Editing a nanobody against a putative nucleotidyltransferase

The starting design is a nanobody of 116 residues with no reliably predicted position on its target, a putative nucleotidyltransferase from Cyanophyceae. Every structure and effect described here comes from computation, with no experimental confirmation.

Target sequence: MTQQQLSPILQELQLHMKEIYADRLHSLVLFGSQARGEANQDSDIDILVILKDEVDSWTEIKRTGGFIAQLSLENNILINNIFVSAQQFSEQNTALMRNVKREGIPI

Starting nanobody: EVQLVESGGGLVQPGRSLTLSCAASGFTFRSYPMGWYRQAPGKQRELVAAIYSGFPWYADSVKGRFTISRDNAKNSIYLQMNSLRPEDTALYYCAALSSSTNETYWGQGTQVTVSS

The predicted pose of the binder on its target:
Amino acid sequence: MTQQQLSPILQELQLHMKEIYADRLHSLVLFGSQARGEANQDSDIDILVILKDEVDSWTEIKRTGGFIAQLSLENNILINNIFVSAQQFSEQNTALMRNVKREGIPI
Amino acid sequence: EVQLVESGGGLVQPGRSLTLSCAASGFTFRSYPMGWYRQAPGKQRELVAAIYSGFPWYADSVKGRFTISRDNAKNSIYLQMNSLRPEDTALYYCAALSSSTNETYWGQGTQVTVSS
């Protein structure tokens, strides 16, 4: 059961994201194959990181990249973060946003 | 076939510096999180530095003394170890996480001994 195996990893991710972003953090949403229950041992962990204010994705990838490297290596699984603002998440109708709204699991 | 080959270990006095190198082959280098682990005798293997997309992470025990870097043109990562202490004595392993299989590939290790 992929989500049960994921729980310690997702808890550590959540703790570190709250530490980095504090009040800026709106929510974290698991999506993709892990959220659909279709994951195998080769599947990545896909996370939508929703922040309350404006988001520049490259800035946030830079801010979090070291801790993602550490977490991915320690758990033998690649973690992919996508960063959006709460406004983008609520207002945009991209394929990504539709998939996350349909299948995403808040963590 | 993925291969990781470490070099640069040796015997050094406390306070001195070493640079470890890890040459990678058999994969698309820039796509992988990579890092340096160490294992002292009788201790568990620990991650001391990691790098992904050019952004480094360090364990508290080495922060400020060790610097990880990445050269995509040479398919290599490096660990600059300054102000070495006897506690840094360990077998140092290069590691890479495959994005396609989520398996970690390991080198054979390079020994660092810090002793008077």

Residues are numbered sequentially along each chain, not by an antibody scheme. All edits are in the binder, and each mutant is compared with the parent sequence, meaning the best design up to that point.

Problem: What does p.Phe55Ser, in CDR2, do to the starting design?

Solution: Predicted affinity rises, and this mutant becomes the parent sequence. Phe55 has no dependable contacts to compare, but Ser55 forms hydrogen bonds from its backbone to the backbone of target Lys62 and Gly66. Since these bonds use the main chain, the gain may come from removing a bulky ring and letting the loop approach the target helix.

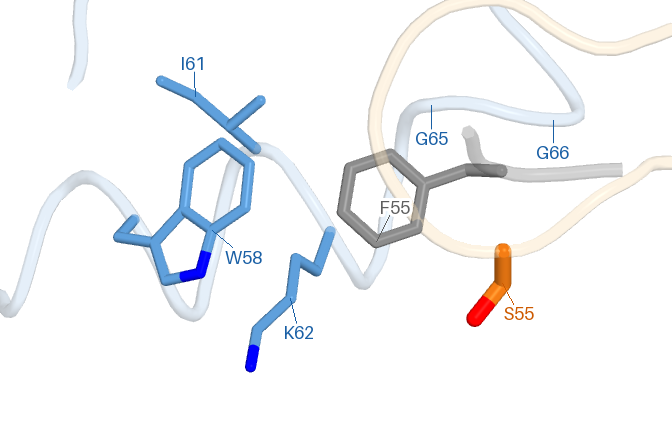
The edit p.Phe55Ser, with the old side chain in gray, the new one in orange, and target residues including Lys62, Gly65 and Gly66 in blue. These views use one predicted model apiece and draw its polar contacts as dashes; a bond that most other predictions lack is treated as absent in the text.

Problem: How does the binder fare with p.Trp57Asn in CDR2 together with p.Leu97Gly in CDR3?

Solution: The modelled interface deteriorates sharply, and neither edit is kept. In the parent sequence, Trp57 rests against target Gly66 and Gln70, and Leu97 against target Ser72, Asn76 and Ile77. The mutant cannot be placed with confidence. Lost hydrophobic surface is a likely cause, though the two effects cannot be separated.

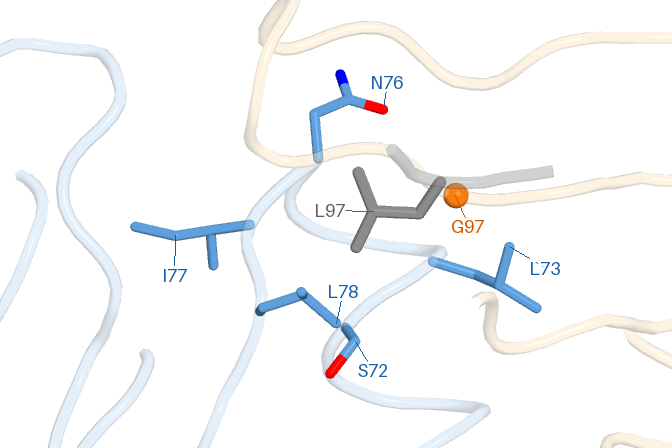
The edit p.Leu97Gly beside target Ser72, Asn76, Ile77 and Leu78.

Problem: What follows from p.Ser99His in CDR3?

Solution: Predicted affinity falls, so Ser99 stays. The serine only grazes target Asp44 and Leu78, whereas histidine settles against Leu78. Meanwhile, binder Asn102 loses its hydrogen bond to the backbone of that same leucine, which suggests that the new contact costs more nearby than it supplies.

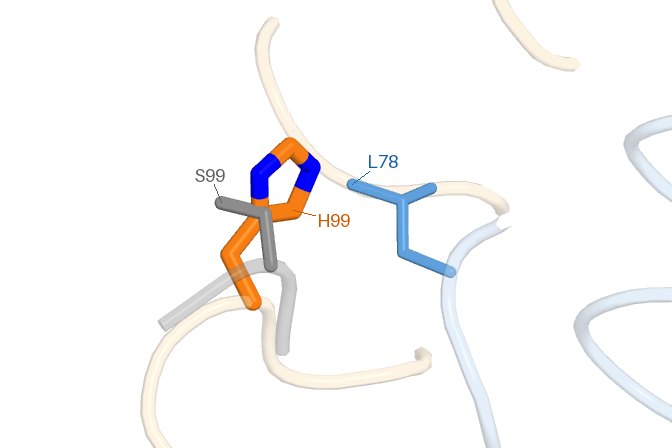
The edit p.Ser99His beside target Leu78.

Problem: What happens when p.Tyr52Val in CDR2 is combined with p.Asn102Lys in CDR3?

Solution: The modelled interface improves, and both edits enter the parent sequence. Tyr52 lies against target Ala69 and Leu78, while the smaller Val52 meets Gly65 and Ala69. Asn102 hydrogen-bonds to the backbone of target Ser43 and Leu78 and contacts Ile77; Lys102 instead lies along target Asp42 and Leu78 and forms a salt bridge with Asp44.

Binder Pro33 also gains contact with target Ser72, and binder Thr104 gains a backbone hydrogen bond to target Asn76. A positive charge plausibly suits the acidic target loop, but neither edit can be credited alone.

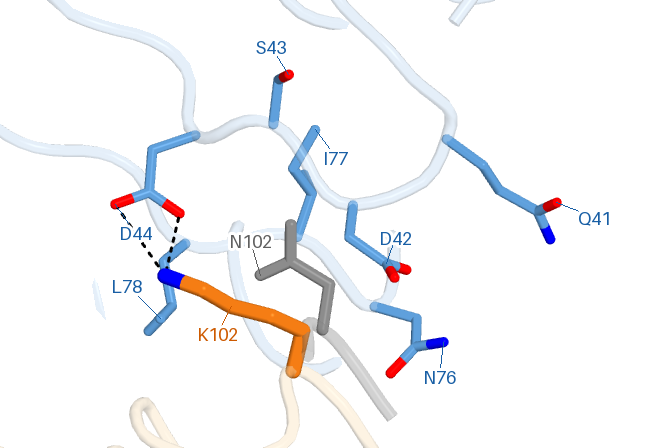
The edit p.Asn102Lys with target Asp42, Ser43, Asp44 and Leu78.

Problem: With Lys102 in place, what is the effect of p.Ser99Met in CDR3?

Solution: Predicted affinity falls, and the edit is dropped. Methionine presses against target Leu78, which serine only brushes. The contacts do not explain the loss, but as with histidine, a larger residue reaching that leucine brings no benefit.

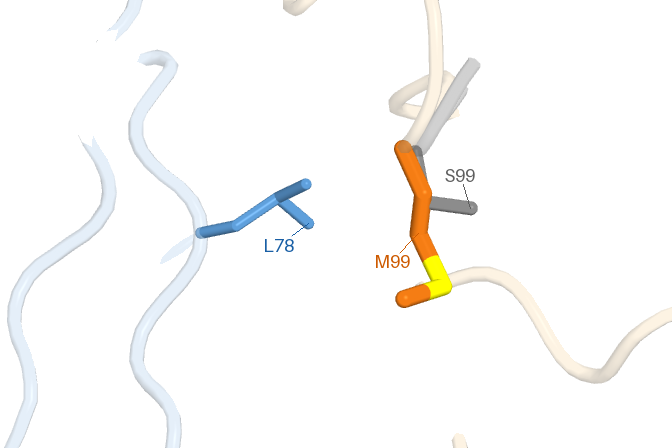
The edit p.Ser99Met beside target Leu78.

Problem: How does the interface respond to p.Trp57Asp in CDR2?

Solution: Predicted affinity falls steeply, and Trp57 is retained. Its contacts with target Gly66 and Gln70 give way to an uncertain placement of the whole binder. Glycine leaves a flat patch on a helix, which a broad indole ring can probably cover far better than a short, charged side chain.

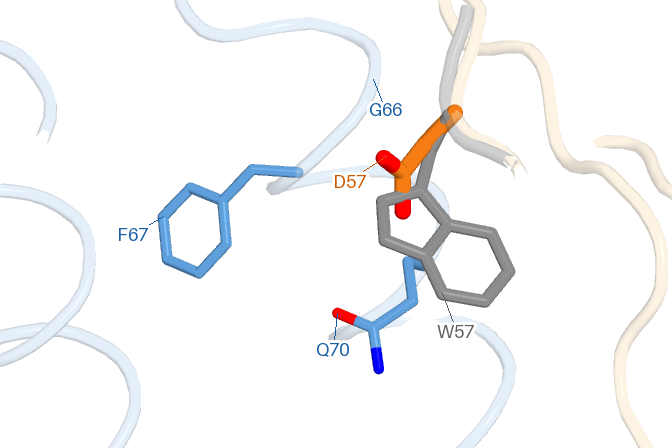
The edit p.Trp57Asp, overlaid on the parent pose, with target Gly66, Phe67 and Gln70.

Problem: What does adding a methyl group through p.Gly35Ala, in CDR1, do?

Solution: The modelled interface deteriorates severely, so the parent sequence stands. Gly35 sits just within reach of target Leu73, and with alanine no dependable complex emerges. There may be no room for a side chain here, or the backbone may need glycine's flexibility; so faint a contact does not settle the matter.

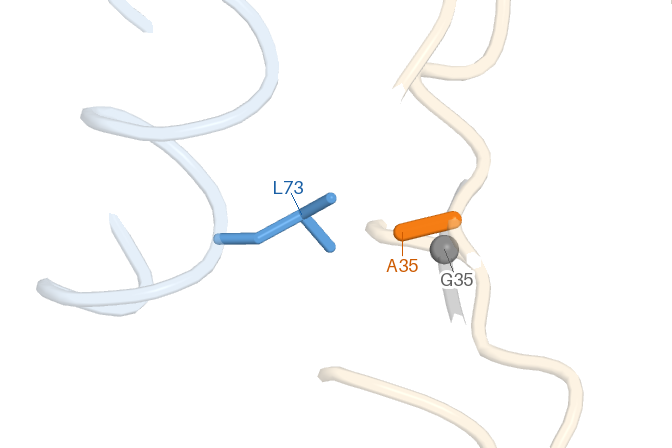
The edit p.Gly35Ala near target Leu73.

Problem: What comes of p.Pro33Leu, also in CDR1?

Solution: Predicted affinity falls by a wide margin, and Pro33 stays. Proline nestles among target Ala69, Ser72, Leu73 and Leu78; leucine keeps only Ala69 and Leu73, and the binder shifts.

In the new position, binder Tyr37 meets target Leu73 and hydrogen-bonds to Glu74, and binder Ser55 reaches target Trp58. However, binder Leu47 leaves target Glu74, binder Ala50 leaves target Ala69, and Ser55 loses its backbone bond with target Lys62. The compact proline ring appears to set how the surrounding surface fits.

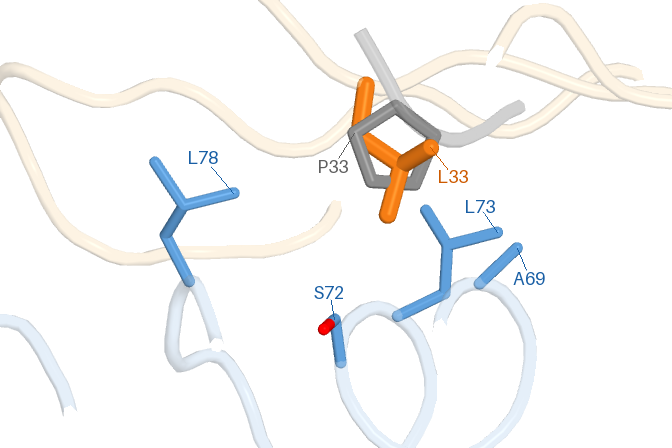
The edit p.Pro33Leu among target Ala69, Ser72, Leu73 and Leu78.

Problem: How do p.Ser55His in CDR2 and p.Ala96Met in CDR3 act together?

Solution: The modelled interface deteriorates greatly, and both are discarded. In the parent sequence, Ser55 makes backbone bonds with target Lys62 and Gly66, and Ala96 skims target Leu73. The mutant has no trustworthy placement. Both edits add bulk close to the helix, so crowding at either site could be responsible.

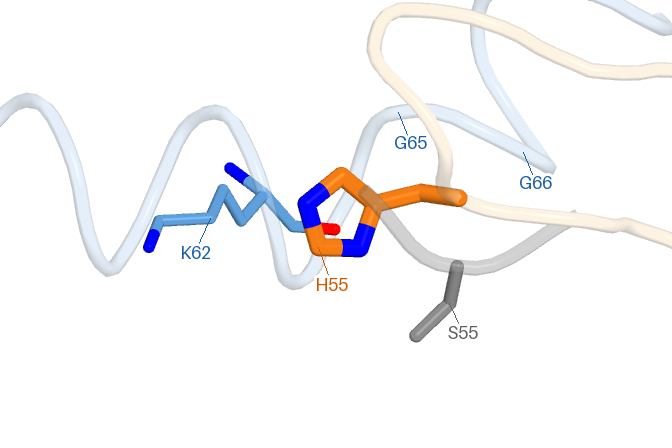
The edit p.Ser55His with target Lys62, Gly65 and Gly66.

Problem: What is the result of p.Ala50Met in CDR2?

Solution: Predicted affinity falls sharply, leaving Ala50 in place. Its methyl group sits directly against target Ala69, while the methionine mutant finds no clear position. Two alanines in contact imply closely spaced backbones, probably too close for a long side chain.

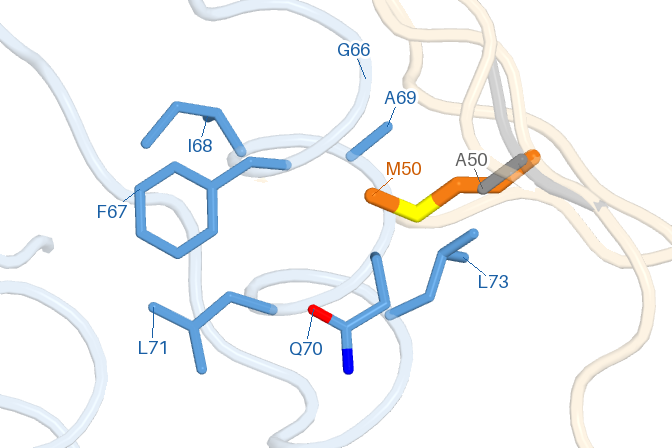
The edit p.Ala50Met, overlaid on the parent pose, with target residues including Ala69, Gln70 and Leu73.

Problem: How does a small, neutral side chain fare in CDR2, with p.Trp57Ser?

Solution: The modelled interface deteriorates heavily, and the parent sequence is unchanged. Without the ring that covers target Gly66 and Gln70, the binder's position again becomes uncertain. Since serine and aspartate both do badly, the missing tryptophan is a likelier explanation than charge.

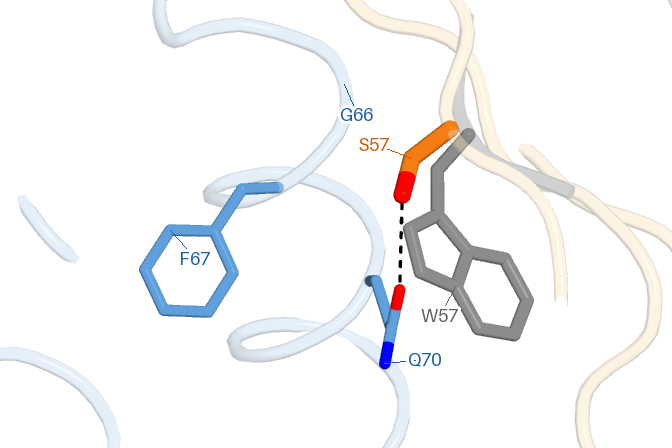
The edit p.Trp57Ser with target Gly66, Phe67 and Gln70.

Problem: What effect does p.Met34Phe have in CDR1?

Solution: Predicted affinity holds about level, and the edit is not carried forward. Both residues make only glancing contact with target Leu73, although binder Pro33 loses its contact with target Ser72 in the mutant. This side chain usually points into a nanobody's core, which may explain the indifference.

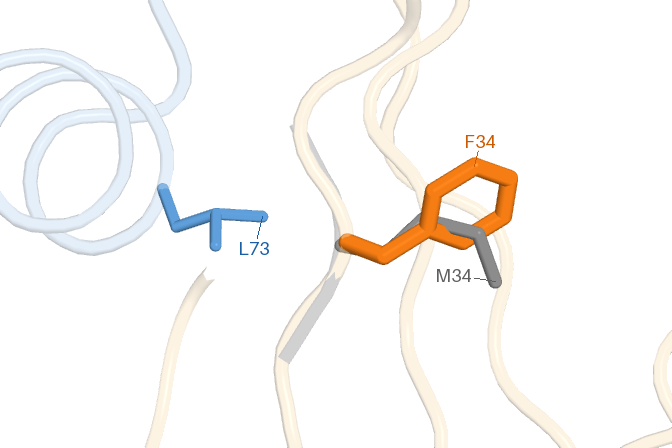
The edit p.Met34Phe near target Leu73.

Problem: What happens when p.Lys102Glu reverses a charge in CDR3?

Solution: Predicted affinity falls drastically, so Lys102 remains. Lysine contacts target Asp42 and Leu78 and pairs with Asp44, whereas glutamate yields no convincing complex. Repulsion from those aspartates, on top of the missing salt bridge, is the natural inference.

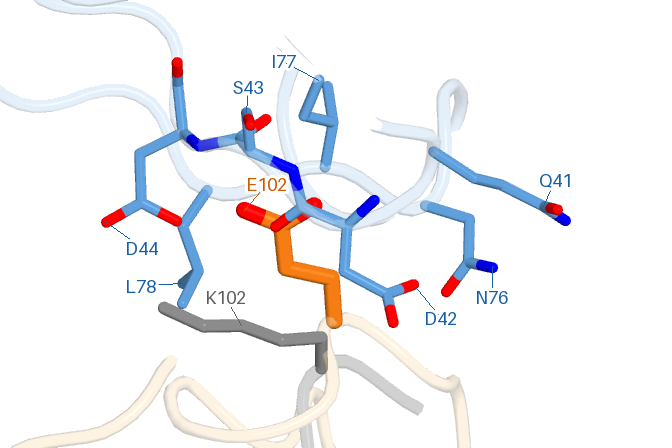
The edit p.Lys102Glu, overlaid on the parent pose, with target Asp42, Asp44 and Leu78.

Problem: What does p.Pro33Trp in CDR1 do alongside p.Pro56Thr in CDR2?

Solution: The modelled interface deteriorates severely, and both prolines stay. Pro33 fits among target Ala69, Ser72, Leu73 and Leu78, while Pro56 hardly reaches target Gly66. The mutant cannot be reliably positioned. Tryptophan may be too large, in keeping with the leucine result at position 33, but a changed CDR2 shape could also contribute.

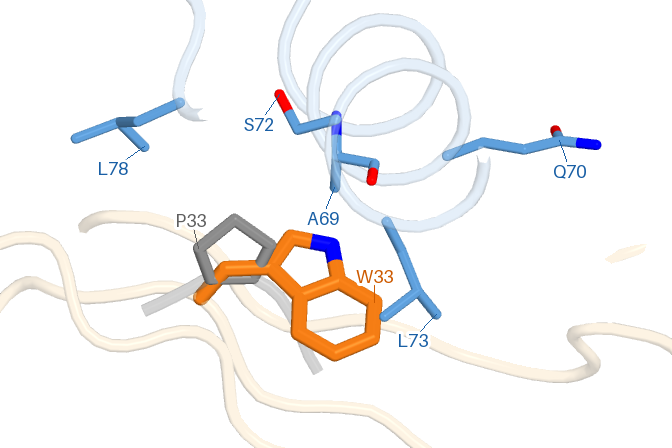
The edit p.Pro33Trp among target Ala69, Ser72, Leu73 and Leu78.

Problem: How does the pairing of p.Ala50Leu in CDR2 with p.Leu97Ile in CDR3 turn out?

Solution: Predicted affinity falls a long way, and neither edit is adopted. The parent sequence sets Ala50 against target Ala69, and Leu97 against target Ser72, Asn76, Ile77 and Leu78; the mutant's placement is unresolved. Crowding at position 50 would match the methionine result, so this mutant cannot show whether isoleucine alone is tolerated.

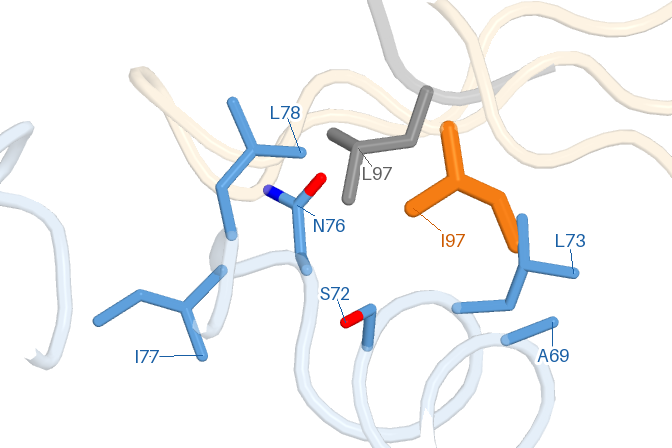
The edit p.Leu97Ile, overlaid on the parent pose, with target Ser72, Asn76, Ile77 and Leu78.

Problem: What does p.Ser31Asp do in CDR1?

Solution: The modelled interface improves, and the edit joins the parent sequence. Neither residue keeps a consistent contact with the target. The visible change is at binder Ser55, which trades its main-chain bond with target Lys62 for a side-chain hydrogen bond to that residue's backbone, and now rests on target Gly65. The effect seems indirect, and the contacts do not show how Asp31 produces it.

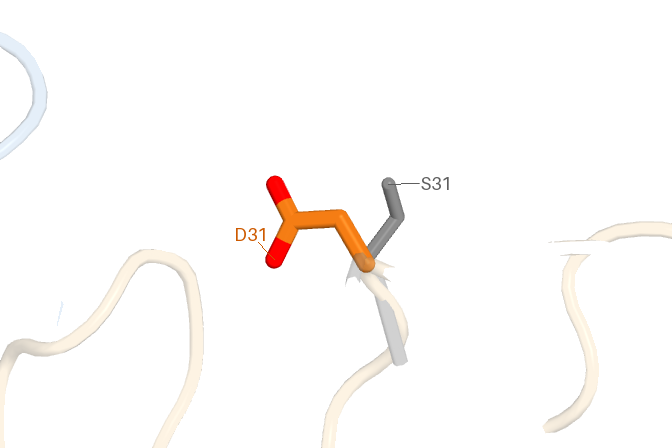
The edit p.Ser31Asp, with no target residue near enough to be drawn.

The best design overall carries p.Ser31Asp, p.Tyr52Val, p.Phe55Ser and p.Asn102Lys. Its predicted affinity is far above that of the starting design, and its interface is modelled with confidence.

Final nanobody: EVQLVESGGGLVQPGRSLTLSCAASGFTFRDYPMGWYRQAPGKQRELVAAIVSGSPWYADSVKGRFTISRDNAKNSIYLQMNSLRPEDTALYYCAALSSSTKETYWGQGTQVTVSS

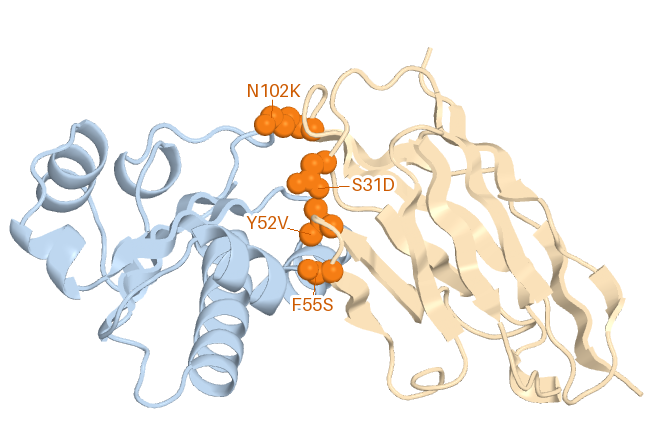
The whole final complex, with the target in pale blue, the binder in pale orange, and side chains that differ from the start as orange spheres.

The predictions favor a binder that lies close along the target helix from Lys62 to Glu74, presenting compact side chains at binder Pro33, Gly35, Ala50 and Ser55. Val52 fits this pattern, though it is never tested alone. Beside them, the broad ring of binder Trp57 covers target Gly66 and Gln70. The framework takes part too, with binder Leu47 against target Gln70, Leu73 and Glu74, and binder Tyr37 hydrogen-bonded to the backbone of target Leu73.

At the adjoining target loops, the favored design offers hydrophobic Leu97 to target Asn76, Ile77 and Leu78, hydrogen-bonding Thr104 to target Asn76, and positive Lys102 to target Asp42 and Asp44. Away from the contact surface, Asp31 is preferred to serine for reasons that remain unclear. The predictions disfavor added bulk at binder positions 33, 35, 50, 55 and 99, a small polar replacement for Trp57, and a negative charge at position 102.